# Fitting a nanobody to a helical face of glucosyl-3-phosphoglycerate synthase

How does a binder grip a helix that offers few large side chains? At this site on bacterial glucosyl-3-phosphoglycerate synthase, a tryptophan sat among alanines and a glycine, with valines, an aspartate and two arginines nearby. A nanobody had to cover this uneven, largely nonpolar surface while accommodating its charges.

Target sequence: MPAAGVAAIVPAKDEVPRVVSTVAALRSLPEVELVVVVDDGSSDDTAAWAAGAGALVVRHPTNLGKAAALQTGVERLAEEEQRRGVAPFVLLFADADLEGSAAELGRLCRPVLDGAADLAVANIPRSASSHGAGRVVRLARGQIETMTGRRFEQPLNGMRAMTREAFGWASPLASGWGVEAAMLVDVVRAGGRVVEVPITLSHRATGTDLRGQLHRARQMRDVSRALVERRFRSA

Starting nanobody: EVQLVESGGGLVQPGRSLTLSCAASGFTFSGLLTGWYRQAPGKQRELVAAIRGSKTLYADSVKGRFTISRDNAKNSIYLQMNSLRPEDTALYYCAAFQGVDPGSIYWGQGTQVTVSS

Folding the sequences together gives this model.
Amino acid sequence: MPAAGVAAIVPAKDEVPRVVSTVAALRSLPEVELVVVVDDGSSDDTAAWAAGAGALVVRHPTNLGKAAALQTGVERLAEEEQRRGVAPFVLLFADADLEGSAAELGRLCRPVLDGAADLAVANIPRSASSHGAGRVVRLARGQIETMTGRRFEQPLNGMRAMTREAFGWASPLASGWGVEAAMLVDVVRAGGRVVEVPITLSHRATGTDLRGQLHRARQMRDVSRALVERRFRSA
Amino acid sequence: EVQLVESGGGLVQPGRSLTLSCAASGFTFSGLLTGWYRQAPGKQRELVAAIRGSKTLYADSVKGRFTISRDNAKNSIYLQMNSLRPEDTALYYCAAFQGVDPGSIYWGQGTQVTVSS
Repeated sequence: MPAAGVAAIVPAKDEVPRVVSTVAALRSLPEVELVVVVDDGSSDDTAAWAAGAGALVVRHPTNLGKAAALQTGVERLAEEEQRRGVAPFVLLFADADLEGSAAELGRLCRPVLDGAADLAVANIPRSASSHGAGRVVRLARGQIETMTGRRFEQPLNGMRAMTREAFGWASPLASGWGVEAAMLVDVVRAGGRVVEVPITLSHRATGTDLRGQLHRARQMRDVSRALVERRFRSA
Repeated sequence: EVQLVESGGGLVQPGRSLTLSCAASGFTFSGLLTGWYRQAPGKQRELVAAIRGSKTLYADSVKGRFTISRDNAKNSIYLQMNSLRPEDTALYYCAAFQGVDPGSIYWGQGTQVTVSS
């Protein structure tokens, strides 16, 4: 029943500049036994460079989105666990663009490895340039509190560690960018223990440029949809 | 027949230089991700330097000291290793990636580099 260690699941799309150093940093963590990169329809050489950095790589033929990439990564990990004959790994979800900052994620894994939590969510200081993100975060925070009685500071943070059982409680995953919010609801409703862990990362501000604003709009749509779906879920 | 043949390893004193070379036969390096990896006893194999097209990438521990290059006419890659340190001691492998699956990666047999006084 004890976990075999930690496996990192890294969704990636068009991340050649940063994926190699991200994988290297994750592999440097003593808790992390392997890194799975899911190449979600990249047009550049992301998959090749990730493999060259020592990741197990699975490729989607087209962009299928974050929920699909996470699911594919966990499925590939399950195949690897079966091949090795080991107990399931604790999952660490990490963004492909963290570079050297990915080495800070070891602290996130500890409560889950120690059995103190089923899901650990990174709590990362906001930058001044994340101005527009606050509306989506406030919506998710309030709605999750209404639905679960729990308030989370960064309910949309994608850097998380969790048990395989907790991943099962959150399945089927919500679509798109709603995965993070729905996962919190699902794990709390299943009686899981969720903690927020302070993590310091390098600066990753999503800007106020046009691409950043479009991303925010899609995030709001997906988060709202996921929470509405969970509100009306019969059990 | 596909082969990767490394050469240039040896015993050297700290601060000195070595050049590793890797020649491929049975396939062409150009267009592929190729590079140098190393494995010290009891450690995982780690990337040292890689090249594809005009792009290069280096492990932080060797950046500024090591240089990878490719000679398409000789179907070879090279690793210039300057300012060698004892922690660079490892078995160095040449690799070429035909795909991303483990079975699609060609590895050489390795050449030993030992940095010791």

All structures and binding outcomes described here were computed by a predictive model, not measured. Residues are numbered sequentially along each chain, without an antibody numbering scheme.

In the starting model, the binder's Leu33, Ala50 and Leu57 gathered around target Trp49, and its Arg52 paired with target Asp45. From CDR3, the third binding loop, Phe97 and Val100 covered the area around target Ala51. The binder's framework supplied hydrogen bonds to target Gly52 and Arg27.

## K55R+Y58S

The binder with K55R+Y58S was predicted to bind more avidly than the starting design. In CDR2, Lys55 had only grazed target Val16 and Trp49, whereas arginine, with its broad, flat guanidinium group, rested against both. Binder position 58 made no lasting contact as either tyrosine or serine. The new packing was a plausible cause, but neither substitution was tested alone. Both were carried forward.

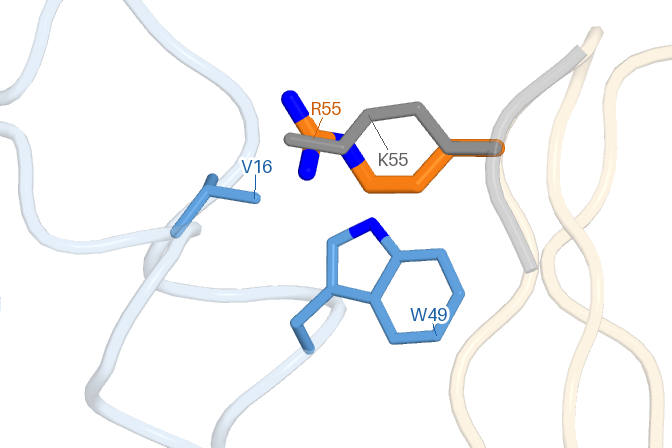
K55R beside target Val16 and Trp49, with the old side chain in gray, the new one in orange and target residues in blue. Each close-up shows one of several predicted models, with close polar atoms joined by dashes; the text counts only contacts that most of the models share.

## R52K

On this prediction, R52K made binding stronger. Arg52 in CDR2 had lain against target Asp45 and Trp49, forming a salt bridge with the aspartate. Lysine preserved all of this and also reached target Ala48, suggesting that its slimmer tip settled more closely against the helix. The substitution was kept.

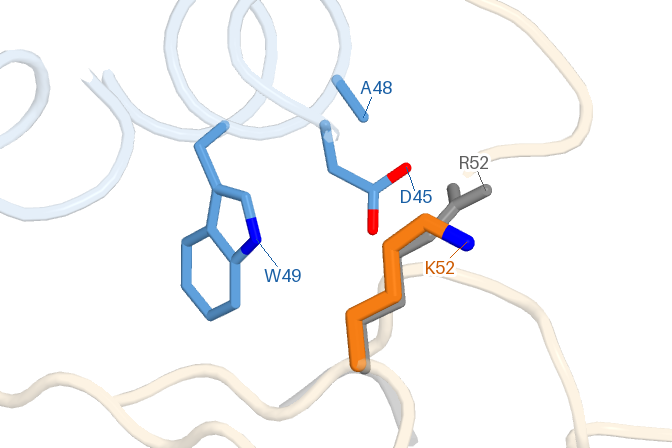
R52K with target Asp45, Ala48 and Trp49.

## F97I

The next variant, F97I, was modelled as a looser binder than the best design so far. Phe97 in CDR3 had covered target Ala51 and Gly52, but isoleucine touched only the glycine, and binder Lys52 lost its contact with target Ala48. A shorter, branched side chain probably could not span this flat stretch of helix. Phenylalanine stayed.

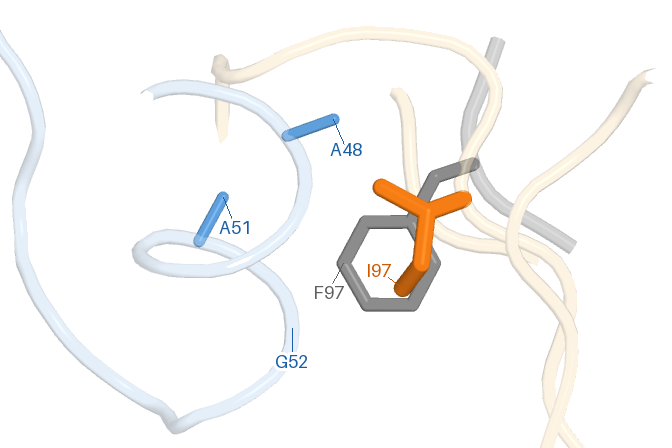
F97I with target Ala48, Ala51 and Gly52.

## R55I

R55I seemed to leave predicted affinity about where it was. Isoleucine at this CDR2 position held on to target Trp49 but no longer reached target Val16. Apparently neither that second contact nor a positive charge was essential here. With no clear gain, arginine was retained.

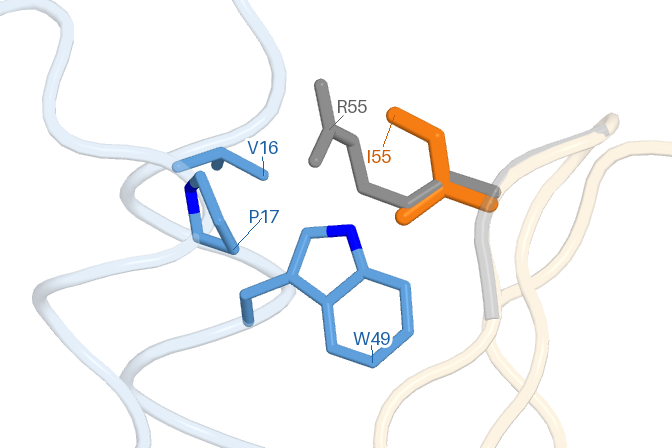
R55I with target Val16, Pro17 and Trp49.

## F97Q

Carrying F97Q, the binder was expected to bind much like the best design so far. Glutamine kept the ring's contact with target Ala51 and, in place of packing against target Gly52, formed hydrogen bonds to the backbone there and at target Ala48. Small residues leave a helix backbone accessible, so polar bonds may have compensated for the missing ring. The substitution was not adopted.

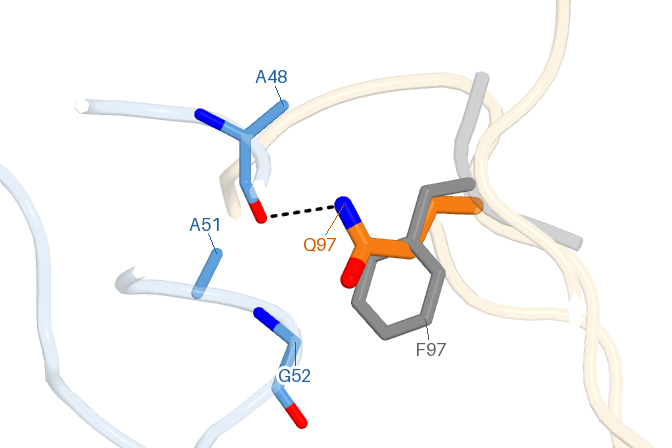
F97Q with target Ala48, Ala51 and Gly52.

## L33H+R55Y

Relative to the best design so far, L33H+R55Y was predicted to strongly disfavor complex formation. Leu33 in CDR1 and Arg55 in CDR2 had both leaned on target Trp49, and the arginine also on target Val16. The variant could not be placed reliably, so its contacts were unknown. Two new rings might have crowded the tryptophan, but their effects could not be separated, and both were dropped.

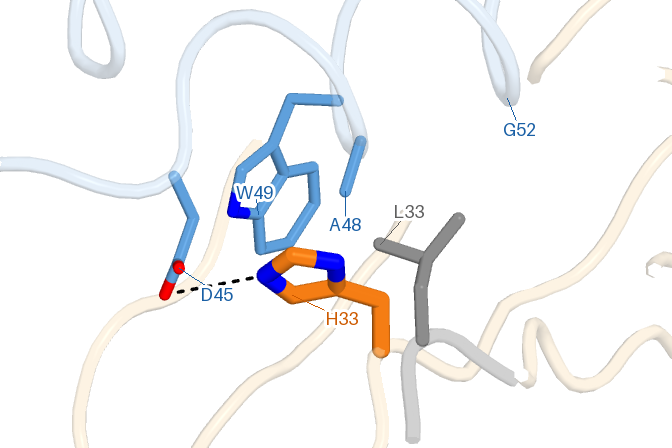
L33H with target Asp45, Ala48, Trp49 and Gly52.

## V100W

The binder with V100W was expected to bind less avidly than the best design so far. Val100 in CDR3 had nestled between Ala47 and Ala51 on the target's helix and Val57 on its neighboring strand. Tryptophan exchanged the Ala51 contact for one with target Arg59. Its large, rigid ring probably fitted this junction poorly, and valine remained.

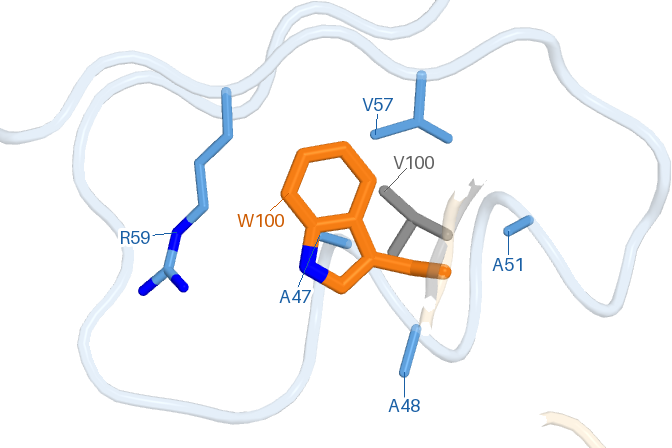
V100W with target Ala47, Ala48, Ala51, Val57 and Arg59.

## V100G

In the prediction, V100G made binding much weaker. Valine had touched target Ala47, Ala51 and Val57, but with glycine no dependable arrangement of the complex emerged. Removing a side chain gives up nonpolar surface and makes a loop more flexible, and either could have contributed. The variant was set aside.

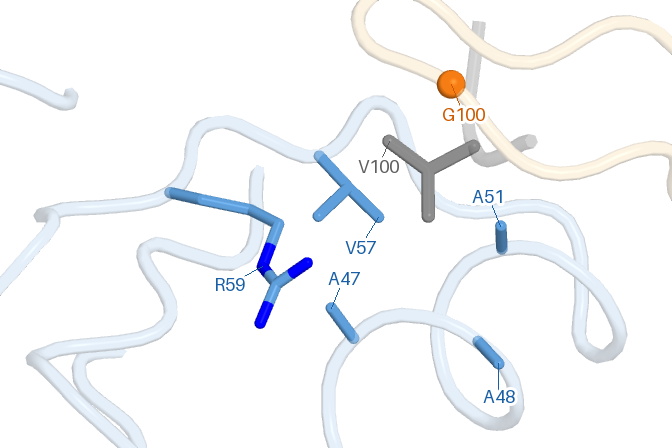
V100G laid onto the earlier design's pose, with target Ala47, Ala48, Ala51, Val57 and Arg59.

## A50F

With A50F, the result was computed to be a far looser binder than the best design so far. Ala50 in CDR2 had touched target Trp49, and phenylalanine touched target Gly52 as well. Elsewhere, however, binder Lys52 came away from target Ala48 and Trp49, and the backbone hydrogen bond from binder Arg45 to target Arg27 disappeared. The ring may have acted as a wedge, gaining a local contact at the expense of the wider fit. Alanine was kept.

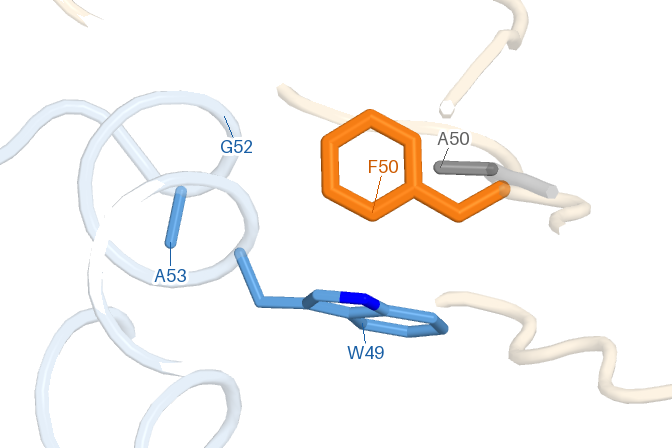
A50F with target Trp49, Gly52 and Ala53.

## F97W

F97W appeared to leave modelled affinity lower. Tryptophan lay over target Ala51 and Gly52 just as phenylalanine had, so the contacts did not explain the decline. The larger ring found no new partner and was not carried forward.

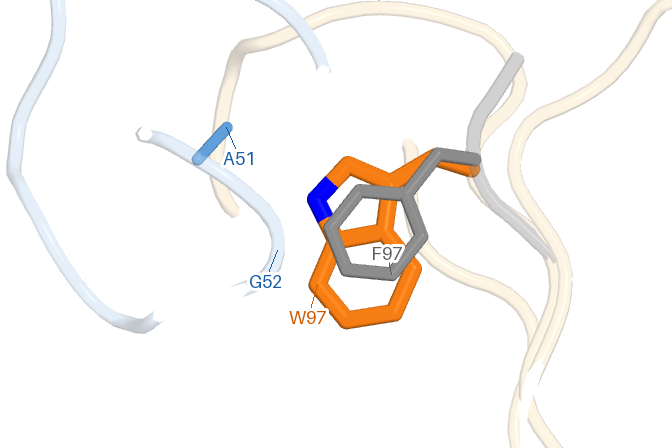
F97W with target Ala51 and Gly52.

## K52A

Carrying K52A, the binder was predicted to bind far worse than the best design so far. Alanine still touched target Trp49 but gave up lysine's contacts with target Asp45 and Ala48, including the salt bridge. The binder also shifted, and its Arg45 lost the backbone hydrogen bond to target Arg27. A long, positive side chain, which both arginine and lysine supplied, probably helped anchor CDR2. Lysine stayed.

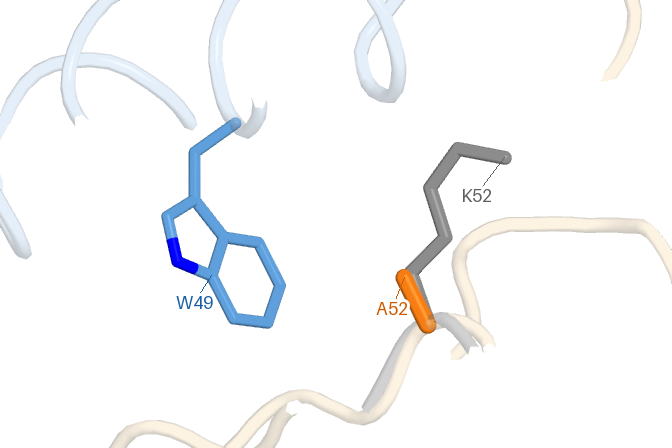
K52A beside target Trp49, with the old binder laid onto the new pose.

## I51F

Compared with the best design so far, I51F seemed to disfavor the modelled complex strongly. Ile51 in CDR2 had only brushed target Trp49, and the variant had no trustworthy placement. So faint a contact could hardly account for the loss. Perhaps the ring disturbed the nanobody's own packing beneath the loop. Isoleucine was retained.

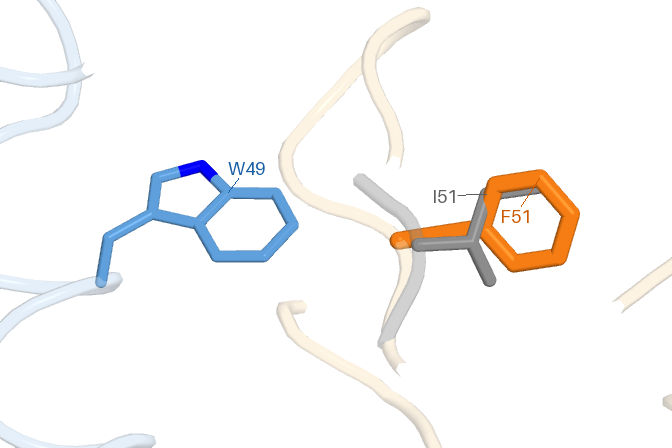
I51F laid onto the earlier design's pose, beside target Trp49.

## L57M

The binder with L57M was predicted to bind more avidly than the best design so far. Leu57 in CDR2 had rested against target Val20 and Trp49, and methionine kept both while extending to target Val16. Its longer, unbranched chain probably followed this nonpolar patch more closely. The substitution joined K55R, Y58S and R52K.

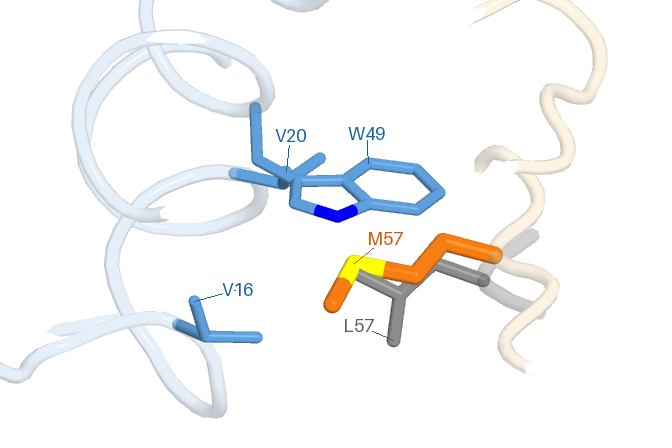
L57M with target Val16, Val20 and Trp49.

## R55W

By this calculation, R55W made binding much weaker. Arginine had lain against target Val16 and Trp49, whereas the tryptophan variant could not be positioned with any certainty. Since isoleucine had been tolerated, lost charge was an unlikely cause. Aromatic bulk was more plausible, and was consistent with the earlier pair containing R55Y. Arginine stayed.

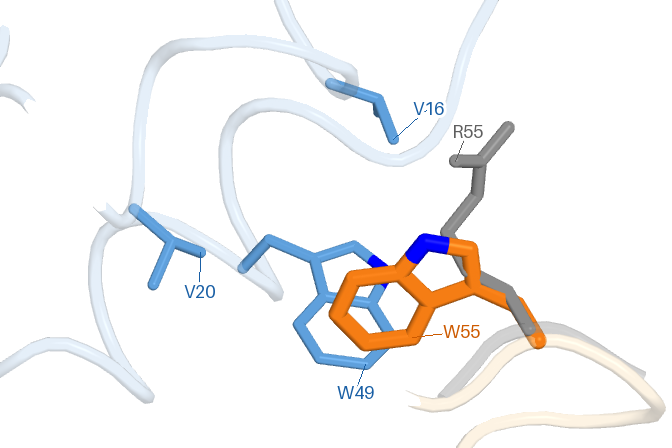
R55W laid onto the earlier design's pose, with target Val16, Val20 and Trp49.

## V100I

The V100I variant was modelled as about as tight a binder as the best design so far. By now, binder Val100 touched target Arg59 as well as Ala47, Ala51 and Val57, and isoleucine met the same residues. Its extra carbon apparently fitted without adding much, so valine was kept.

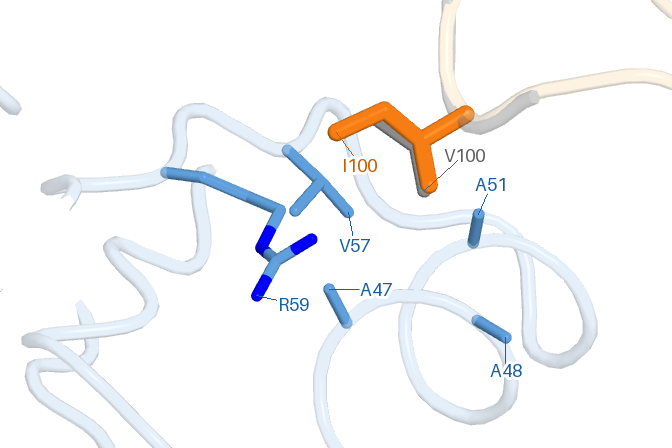
V100I with target Ala47, Ala48, Ala51, Val57 and Arg59.

## V100L

V100L seemed to leave computed affinity essentially unchanged. Leucine kept valine's contacts except for target Ala51, while binder Pro102 gained one with target Leu56. This suggested that a medium-sized aliphatic side chain mattered more than its exact set of neighbors. Valine again remained.

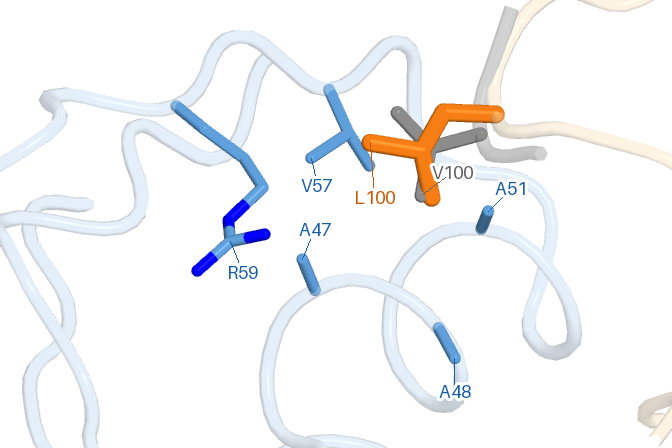
V100L with target Ala47, Ala48, Ala51, Val57 and Arg59.

## S104P

Relative to the best design so far, S104P was predicted to disfavor complex formation sharply. Neither residue at this CDR3 position made a persistent target contact, yet the binder moved. Its Met57 traded target Val20 for Pro17, and its Phe97 lost target Ala51. Proline restricts the backbone and lacks an amide hydrogen, so it may have reshaped the loop. Serine was retained.

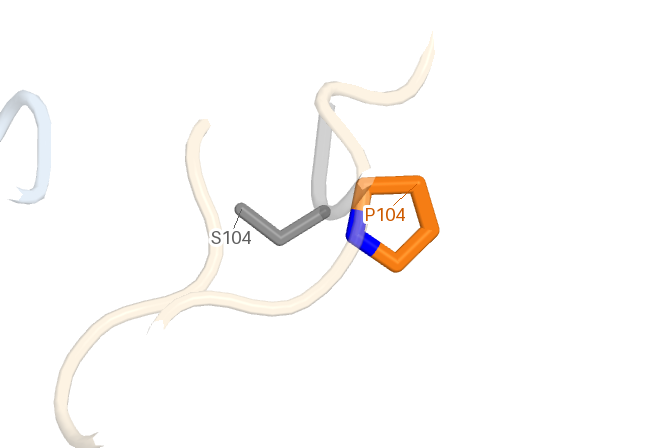
S104P with the old binder laid onto the new pose and no target residue near enough to draw.

## R52K+K55R+Y58S+L57M

The best design overall carried R52K+K55R+Y58S+L57M. It was predicted to bind far better than the starting nanobody, and its interface was modelled with confidence.

Final sequence: EVQLVESGGGLVQPGRSLTLSCAASGFTFSGLLTGWYRQAPGKQRELVAAIKGSRTMSADSVKGRFTISRDNAKNSIYLQMNSLRPEDTALYYCAAFQGVDPGSIYWGQGTQVTVSS

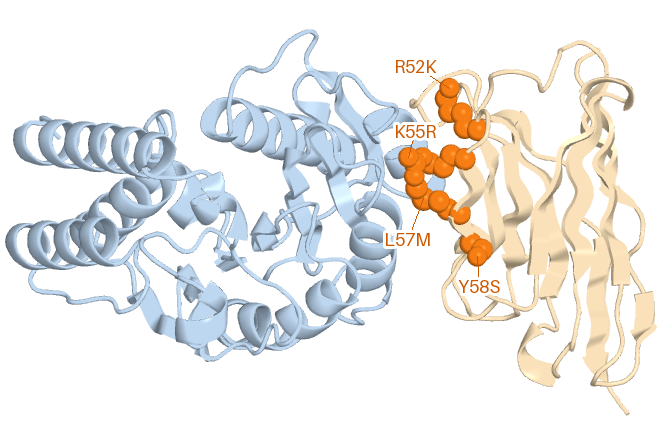
The whole final complex, with the target in pale blue, the binder in pale orange and the side chains changed by R52K+K55R+Y58S+L57M as orange spheres.

## What this target wanted from a binder

The predictions favored a close fit around target Trp49, built from the binder's Leu33, Ala50, Lys52, Arg55 and Met57. Binder position 50 was better small, and position 52 called for a positive side chain facing target Asp45, preferably lysine. Position 55 accepted arginine or isoleucine, while methionine outdid leucine at 57.

In CDR3, they favored phenylalanine or glutamine at 97, over target Ala51 and Gly52, and valine, isoleucine or leucine at 100. Framework Tyr37, Gln44 and Arg45 contributed hydrogen bonds but were never varied.

The predictions argued against aromatic bulk at binder positions 50, 51, 55 and 100, isoleucine or tryptophan at 97, and stripping back the side chain at 52 or 100. They also disfavored proline at 104, where a residue with no lasting target contact could still unsettle the interface.